# Tuning a minibinder for a Halostella DUF7344 protein

The target is a DUF7344 domain-containing protein from Halostella, possibly just one domain of it. Its site spans several helices and a loop, mixing aromatic, small and charged side chains.

Target: MTVTVGDPNDVFCALSDARRRHVLYYLLEHDDASLDELADVISGWLTVGRGMTTTPHRRNRIRTDLHHVHLPMLADFGFLEYDWESHHVELRDLSDEIHKLLDESLSVERARTTETPSPLRSQGG

Starting 70-residue minibinder: MSEEEEIREFLERLLKILRKMLKHAKSETYKAFVLDFVRELLENYGPYFPYLSPEGRRIVRELERELEKA

Every structure and binding outcome here is computed, and none is measured. Each candidate adds mutations to the template, the best binder so far, and is compared with it.

## 1. R13F and Y30H

Q: What do R13F in helix 1 and Y30H in helix 2 do?

A: The pair is predicted to be harmful. Binder Arg13 loses its salt bridge to target Asp40, and Tyr30 its hydrogen bond to target His30. The binder docks differently, placing Phe13 near target Arg21 and Val108.

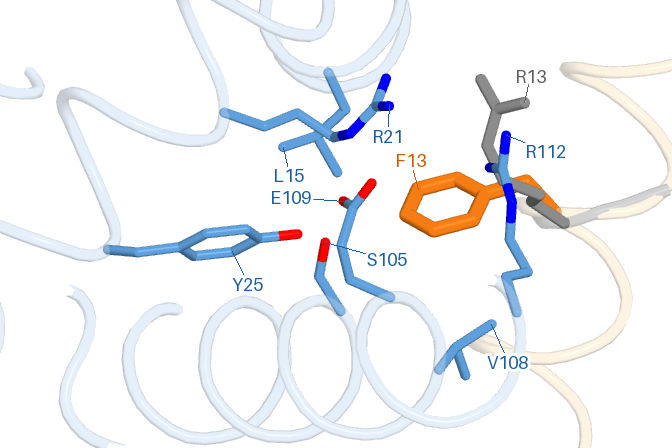
R13F near target Arg21, Val108 and Glu109, with the old binder laid onto the new pose (old side chain gray, new orange, target blue). Here and below, any dashes link polar atoms that lie close in one sampled model; a bond that most other predictions lack is treated as absent in the text.

## 2. M21Y

Q: How does M21Y fare in helix 1?

A: It is predicted to be very harmful. Binder Met21 packs against target Tyr26 and Val41, but with tyrosine no reliable pose emerges. A rigid ring may not fit where flexible methionine does.

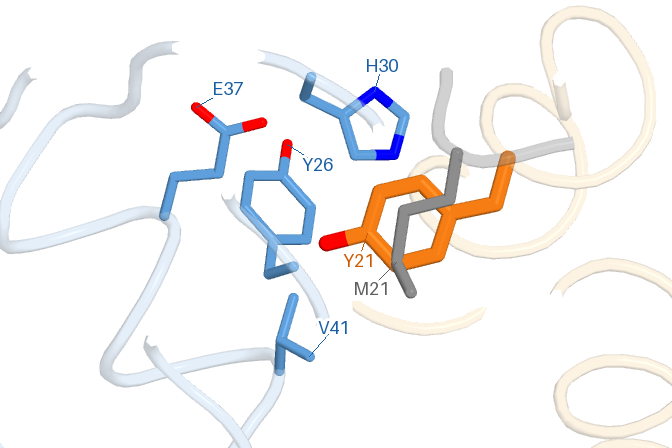
M21Y with target Tyr26, His30, Glu37 and Val41.

## 3. L22I and H24Q

Q: What happens with L22I and H24Q, late in helix 1?

A: Together they are predicted to be helpful and become the template. Binder His24 only grazes the target, whereas Gln24 hydrogen-bonds to target His30. Position 22 makes no lasting contact either way, though its contribution cannot be separated.

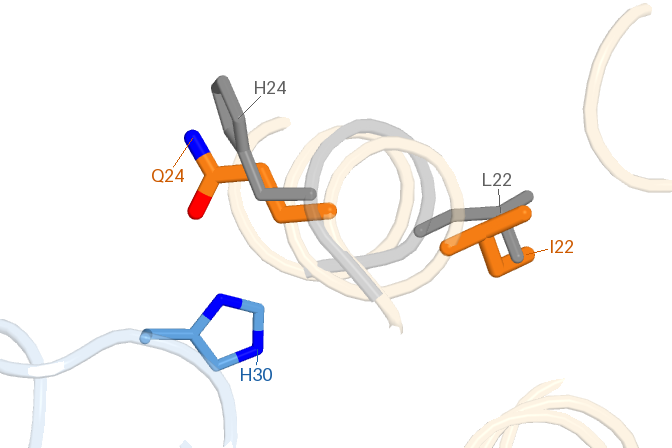
H24Q and L22I with target His30.

## 4. E6P and E43D

Q: What about E6P in helix 1 with E43D in helix 2?

A: This candidate is predicted to be strongly harmful. The binder's Glu6 and Glu3 contacts with target Pro56 disappear, while position 43 stays off the interface. Proline, lacking a backbone NH, may disturb the helix.

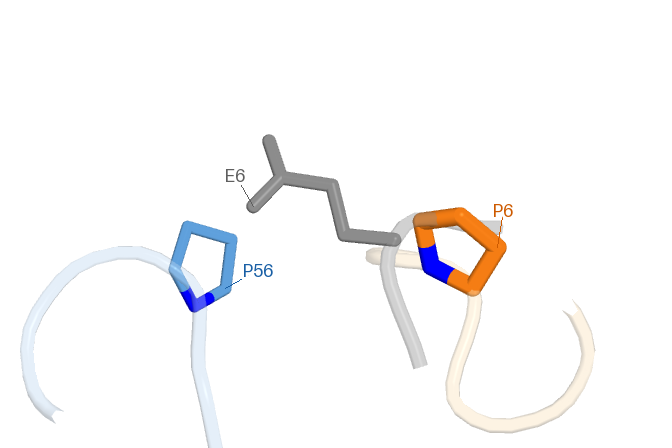
E6P with target Pro56.

## 5. K20R and A32S

Q: Do K20R in helix 1 and A32S in helix 2 matter?

A: They are predicted to be harmful. Binder Arg20 keeps lysine's salt bridge to target Glu37, and Ser32 rests on target Arg110 as alanine does. Such similar contacts leave the decline unexplained.

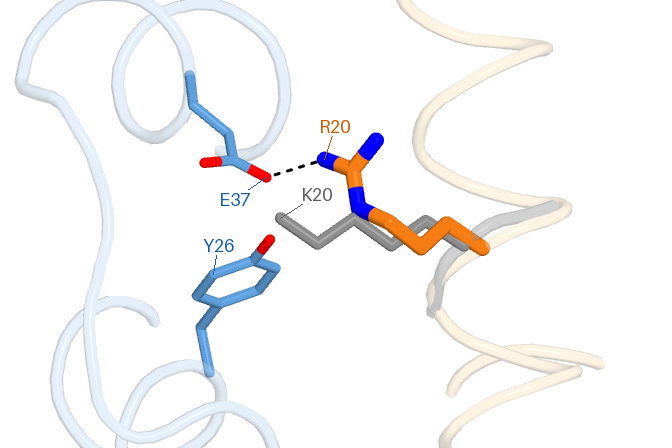
K20R with target Tyr26 and Glu37.

## 6. F37W and E40Q

Q: How does helix 2 take F37W and E40Q?

A: The combination is predicted to be harmful. Binder Trp37 retains phenylalanine's packing on target Gly44, Trp45 and Val48, adding Val41 and a hydrogen bond to the Gly44 backbone. However, binder position 40 loosens from target Val48, and helix 1 contacts shift, possibly offsetting those gains.

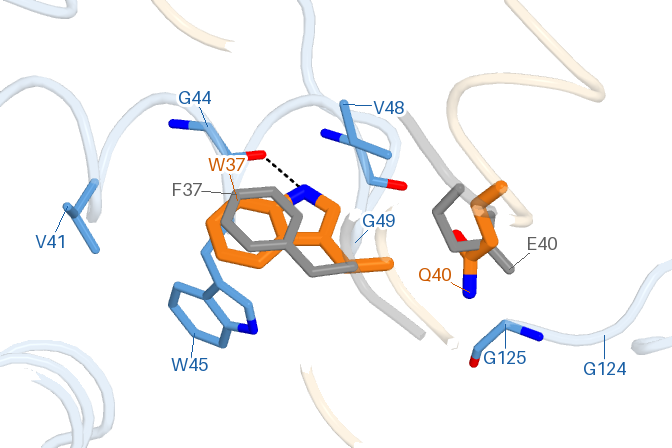
F37W and E40Q with target Val41, Gly44, Trp45 and Val48.

## 7. Q24N and L41A

Q: What comes of shortening a side chain in each helix, with Q24N and L41A?

A: Shortening both is predicted to be harmful. Binder Asn24 loses the hydrogen bond to target His30, perhaps for lack of reach. Binder Ala41, like leucine, only brushes target Val48.

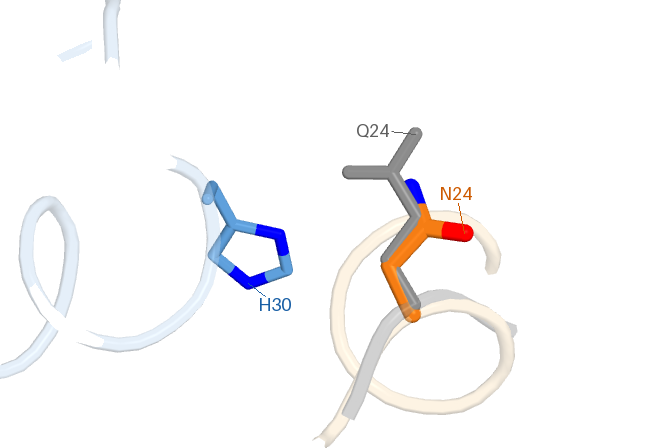
Q24N with target His30.

## 8. R13E

Q: What if R13E reverses a charge in helix 1?

A: The reversal is predicted to be severely harmful. Binder Arg13 pairs with target Asp40, while Glu13 finds no stable partner. That salt bridge apparently outweighs any repulsion from nearby target Arg59.

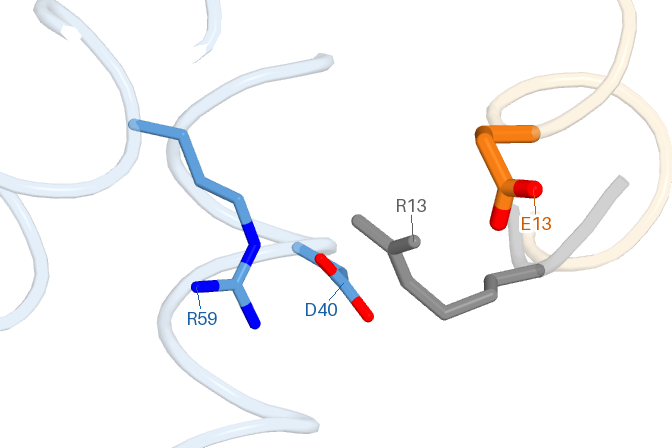
R13E with target Asp40 and Arg59.

## 9. Q24E and A25L

Q: What do Q24E and A25L do where helix 1 meets the loop?

A: They are predicted to be very harmful. Binder Leu25 packs more fully than alanine on target Glu29, but the binder loses Gln24's hydrogen bond to target His30 and Lys20's salt bridge to target Glu37. A new negative charge near target Glu29 may also be unwelcome.

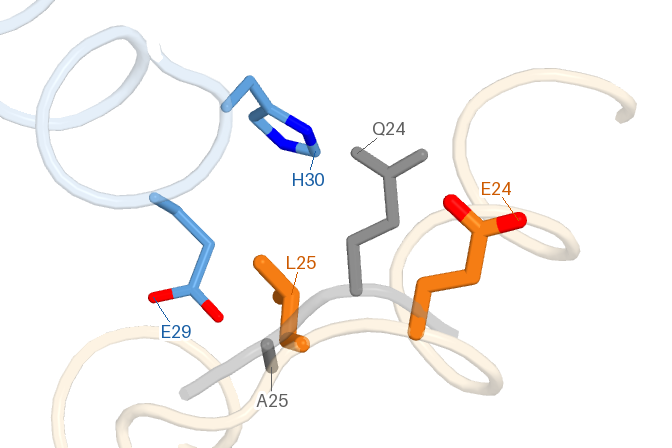
Q24E and A25L with target Glu29 and His30.

## 10. E3L and Y30H

Q: How does E3L in helix 1 combine with Y30H?

A: The pairing is predicted to be highly harmful, leaving no dependable pose. In the template, binder Glu3 touches target Pro56, and Tyr30 packs on target Glu29, His30 and Leu106. Histidine may fill that space poorly, but it is never tested alone.

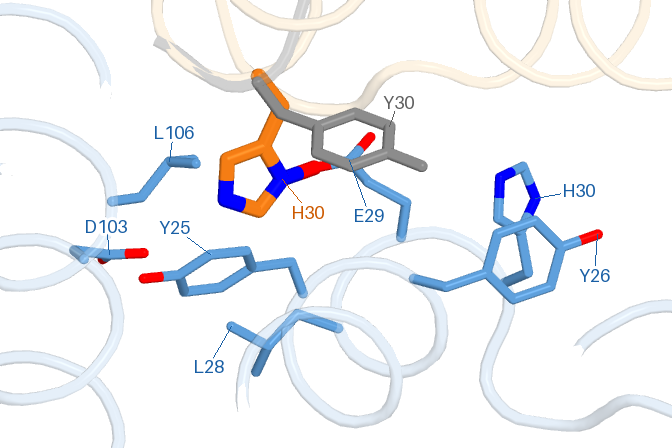
Y30H with target Glu29, His30 and Leu106.

## 11. A25Y

Q: What does A25Y change in the loop?

A: It is predicted to be harmless, with no real gain, so the template stays. Binder Tyr25 skims target Glu29 just as alanine does. Binder Gln24 trades its side-chain hydrogen bond to target His30 for a backbone one, suggesting the original bond is replaceable.

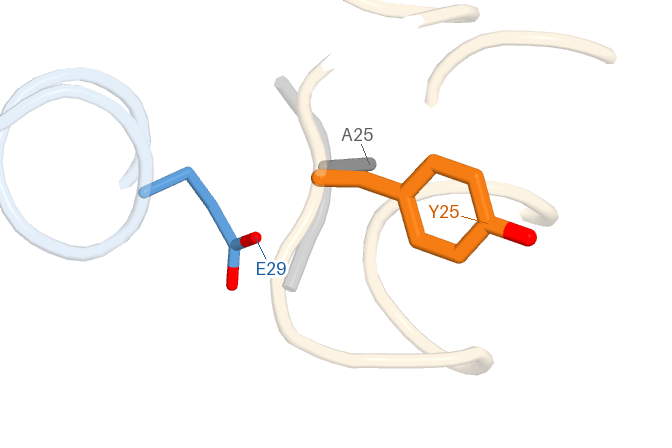
A25Y with target Glu29.

## 12. I17E

Q: What is the effect of I17E, midway along helix 1?

A: It is predicted to be strongly harmful. Binder Ile17 packs on target Glu37 and Val41. Glutamate gains a hydrogen bond to target Tyr26, but probably pays more for bringing a negative charge beside target Glu37 and greasy Val41.

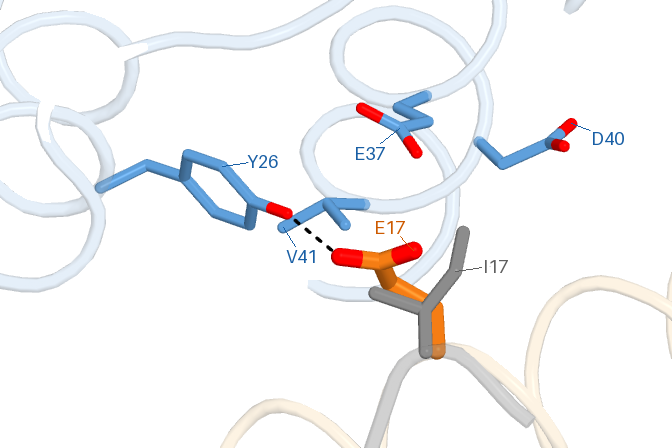
I17E with target Tyr26, Glu37 and Val41.

## 13. L14H and K26H

Q: How do L14H in helix 1 and K26H in the loop fare?

A: The two histidines are predicted to be very harmful. Binder His14 packs on target Gly44, which leucine only grazes. Binder His26 keeps a backbone hydrogen bond to target Glu29 but loses lysine's packing there and its salt bridge to target Asp31. Either mutation could be responsible.

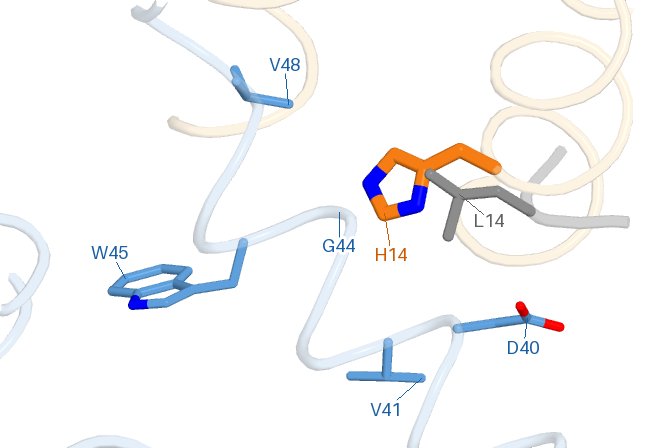
L14H with target Asp40, Val41 and Gly44.

## 14. F33W and F37Y

Q: What follows from enlarging two helix 2 rings with F33W and F37Y?

A: The larger rings are predicted to be harmful. Binder position 33 swaps its contact with target Trp45 for target Tyr25. Binder Tyr37 keeps target Trp45 but loses Gly44 and Val48, a nonpolar patch that may suit phenylalanine better.

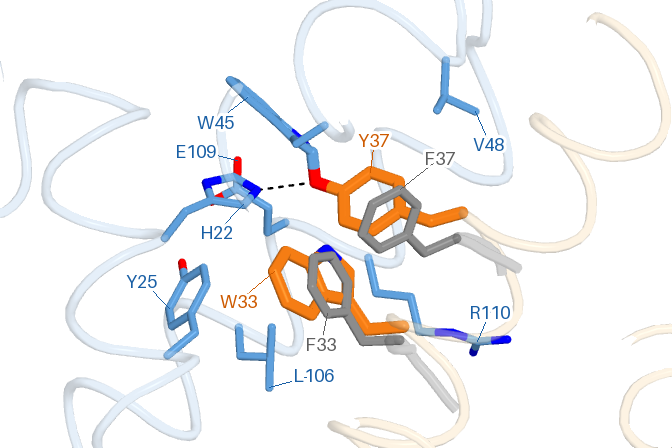
F33W and F37Y with target Tyr25, Trp45, Val48 and Leu106.

## 15. E6R

Q: What does E6R do early in helix 1?

A: This mutation is predicted to be severely harmful. Binder Arg6 still touches target Pro56, though binder Glu3 no longer does. The contacts explain little, but a negative charge near a helix's start generally stabilizes it, which arginine would forfeit.

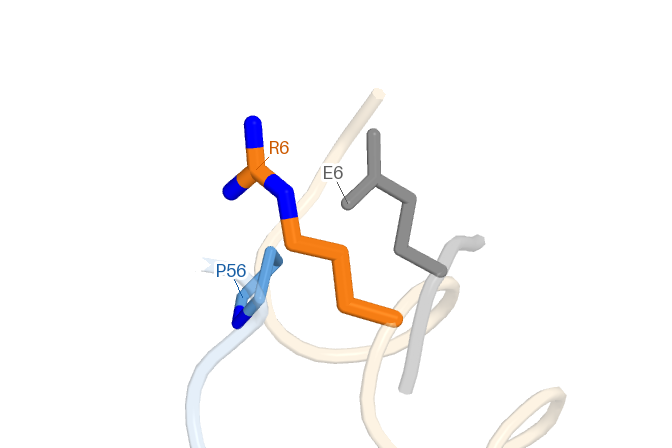
E6R with target Pro56.

## 16. F10Y

Q: What if F10Y adds a hydroxyl in helix 1?

A: The addition is predicted to be helpful and enters the template. Binder Tyr10 preserves phenylalanine's packing on target Asp40, Ser43 and Thr54, and reaches target Arg59. It also hydrogen-bonds to the backbone of target Asp40 and Gly44, the likely source of the gain.

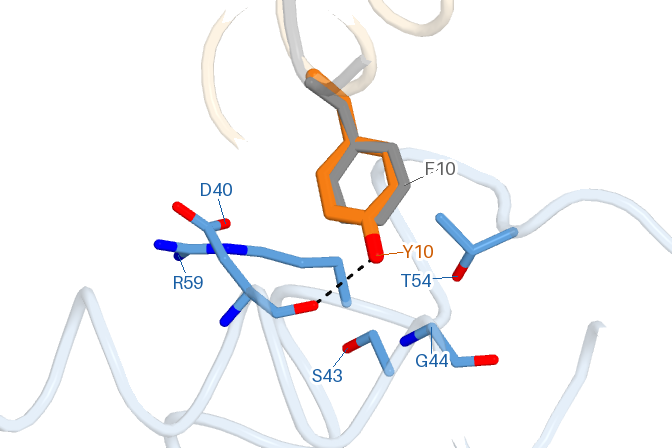
F10Y with target Asp40, Ser43, Gly44, Thr54 and Arg59.

## 17. Y30F

Q: And if Y30F removes a hydroxyl in helix 2?

A: Removal is predicted to be harmless but no improvement, so tyrosine stays. Binder Phe30 gives up target His30, hydrogen bond included, but keeps target Glu29 and Leu106 and adds Trp45. The ring seems to matter more than its hydroxyl.

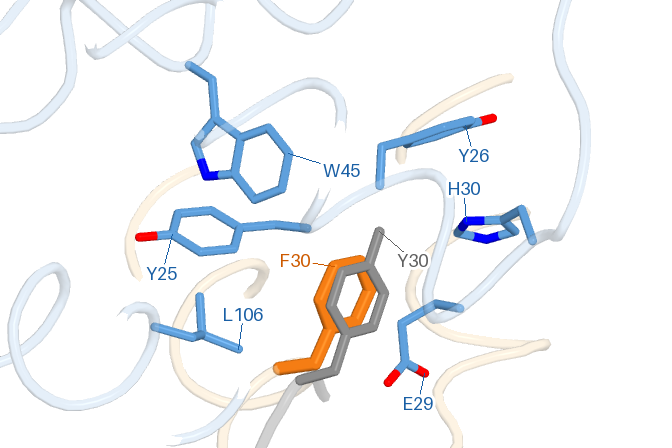
Y30F with target Glu29, His30, Trp45 and Leu106.

## 18. F33A and L41V

Q: How does helix 2 respond to F33A and L41V?

A: The smaller pair is predicted to be helpful and is carried forward. Binder Ala33 keeps only target Leu106 and Arg110 from phenylalanine's broad footprint, and binder Val41 loses leucine's faint touch on target Val48. Binder Thr29 gains a hydrogen bond to target Asp103, while Lys20 and Gln24 pack on target His30. Less bulk may let the helices settle, though neither mutation is isolated.

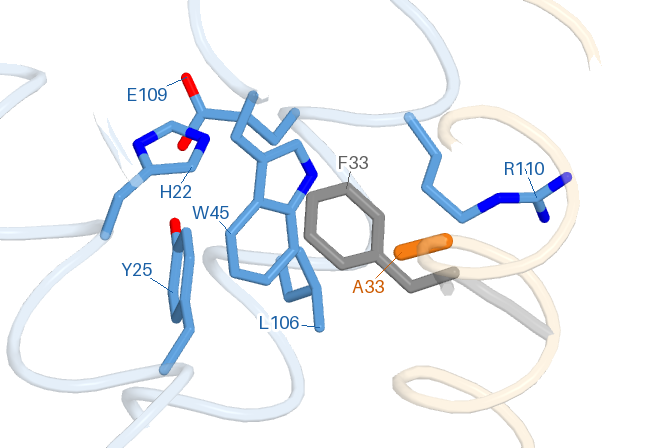
F33A with target Trp45, Leu106 and Arg110.

## 19. Y10K and D36Y

Q: What about Y10K in helix 1 with D36Y in helix 2?

A: This candidate is predicted to be highly harmful, and no convincing pose remains. It removes both binder Tyr10, with its hydrogen bonds around target Asp40, and binder Asp36, which forms a salt bridge to target Arg110. Either loss could be decisive.

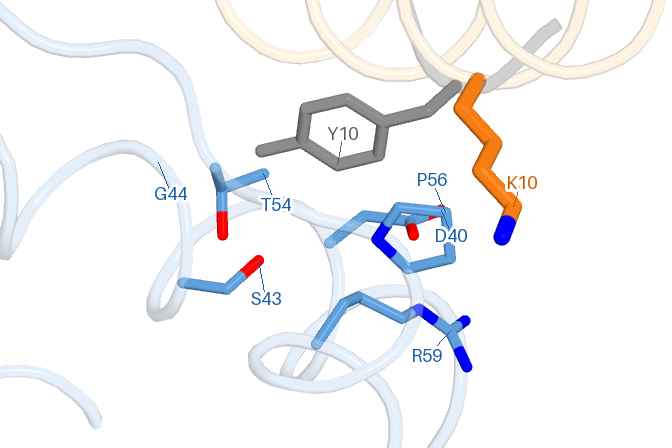
Y10K laid onto the earlier design's pose, with target Asp40, Ser43, Gly44 and Arg59.

## What this target wants

The best design is candidate 18, carrying F10Y, L22I, H24Q, F33A and L41V. It is predicted to bind far better than the start, with a confidently modelled interface.

Final binder: MSEEEEIREYLERLLKILRKMIKQAKSETYKAAVLDFVREVLENYGPYFPYLSPEGRRIVRELERELEKA

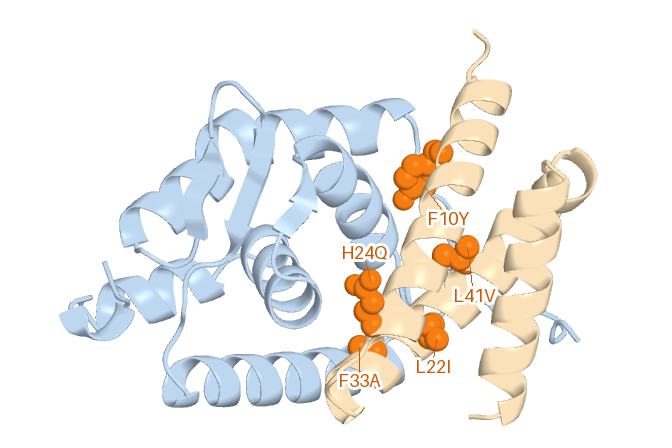
The final complex, with the target pale blue, the binder pale orange and side chains that differ from the start as orange spheres.

In helix 1, the predictions favor Tyr10 for hydrogen bonds to the target backbone, positive Arg13 opposite target Asp40, and nonpolar Ile17 and Met21 against target Val41. They also favor keeping Glu6 by target Pro56 and Lys20 by target Glu37. Gln24, which arrives alongside Ile22, offers a neutral polar partner for target His30.

The binder's loop holds target Glu29 through hydrogen bonds and tolerates a large ring at position 25. In helix 2, the predictions favor tyrosine or phenylalanine at 30, small Ala33 paired with Val41, Asp36 facing target Arg110, and Phe37 over target Gly44, Trp45 and Val48.

The clearest things to avoid in the binder are arginine at 6, glutamate at 13 or 17, and tyrosine at 21. Histidine at 30 and larger rings at 33 or 37 also look unfavorable, though that evidence comes only from paired mutations.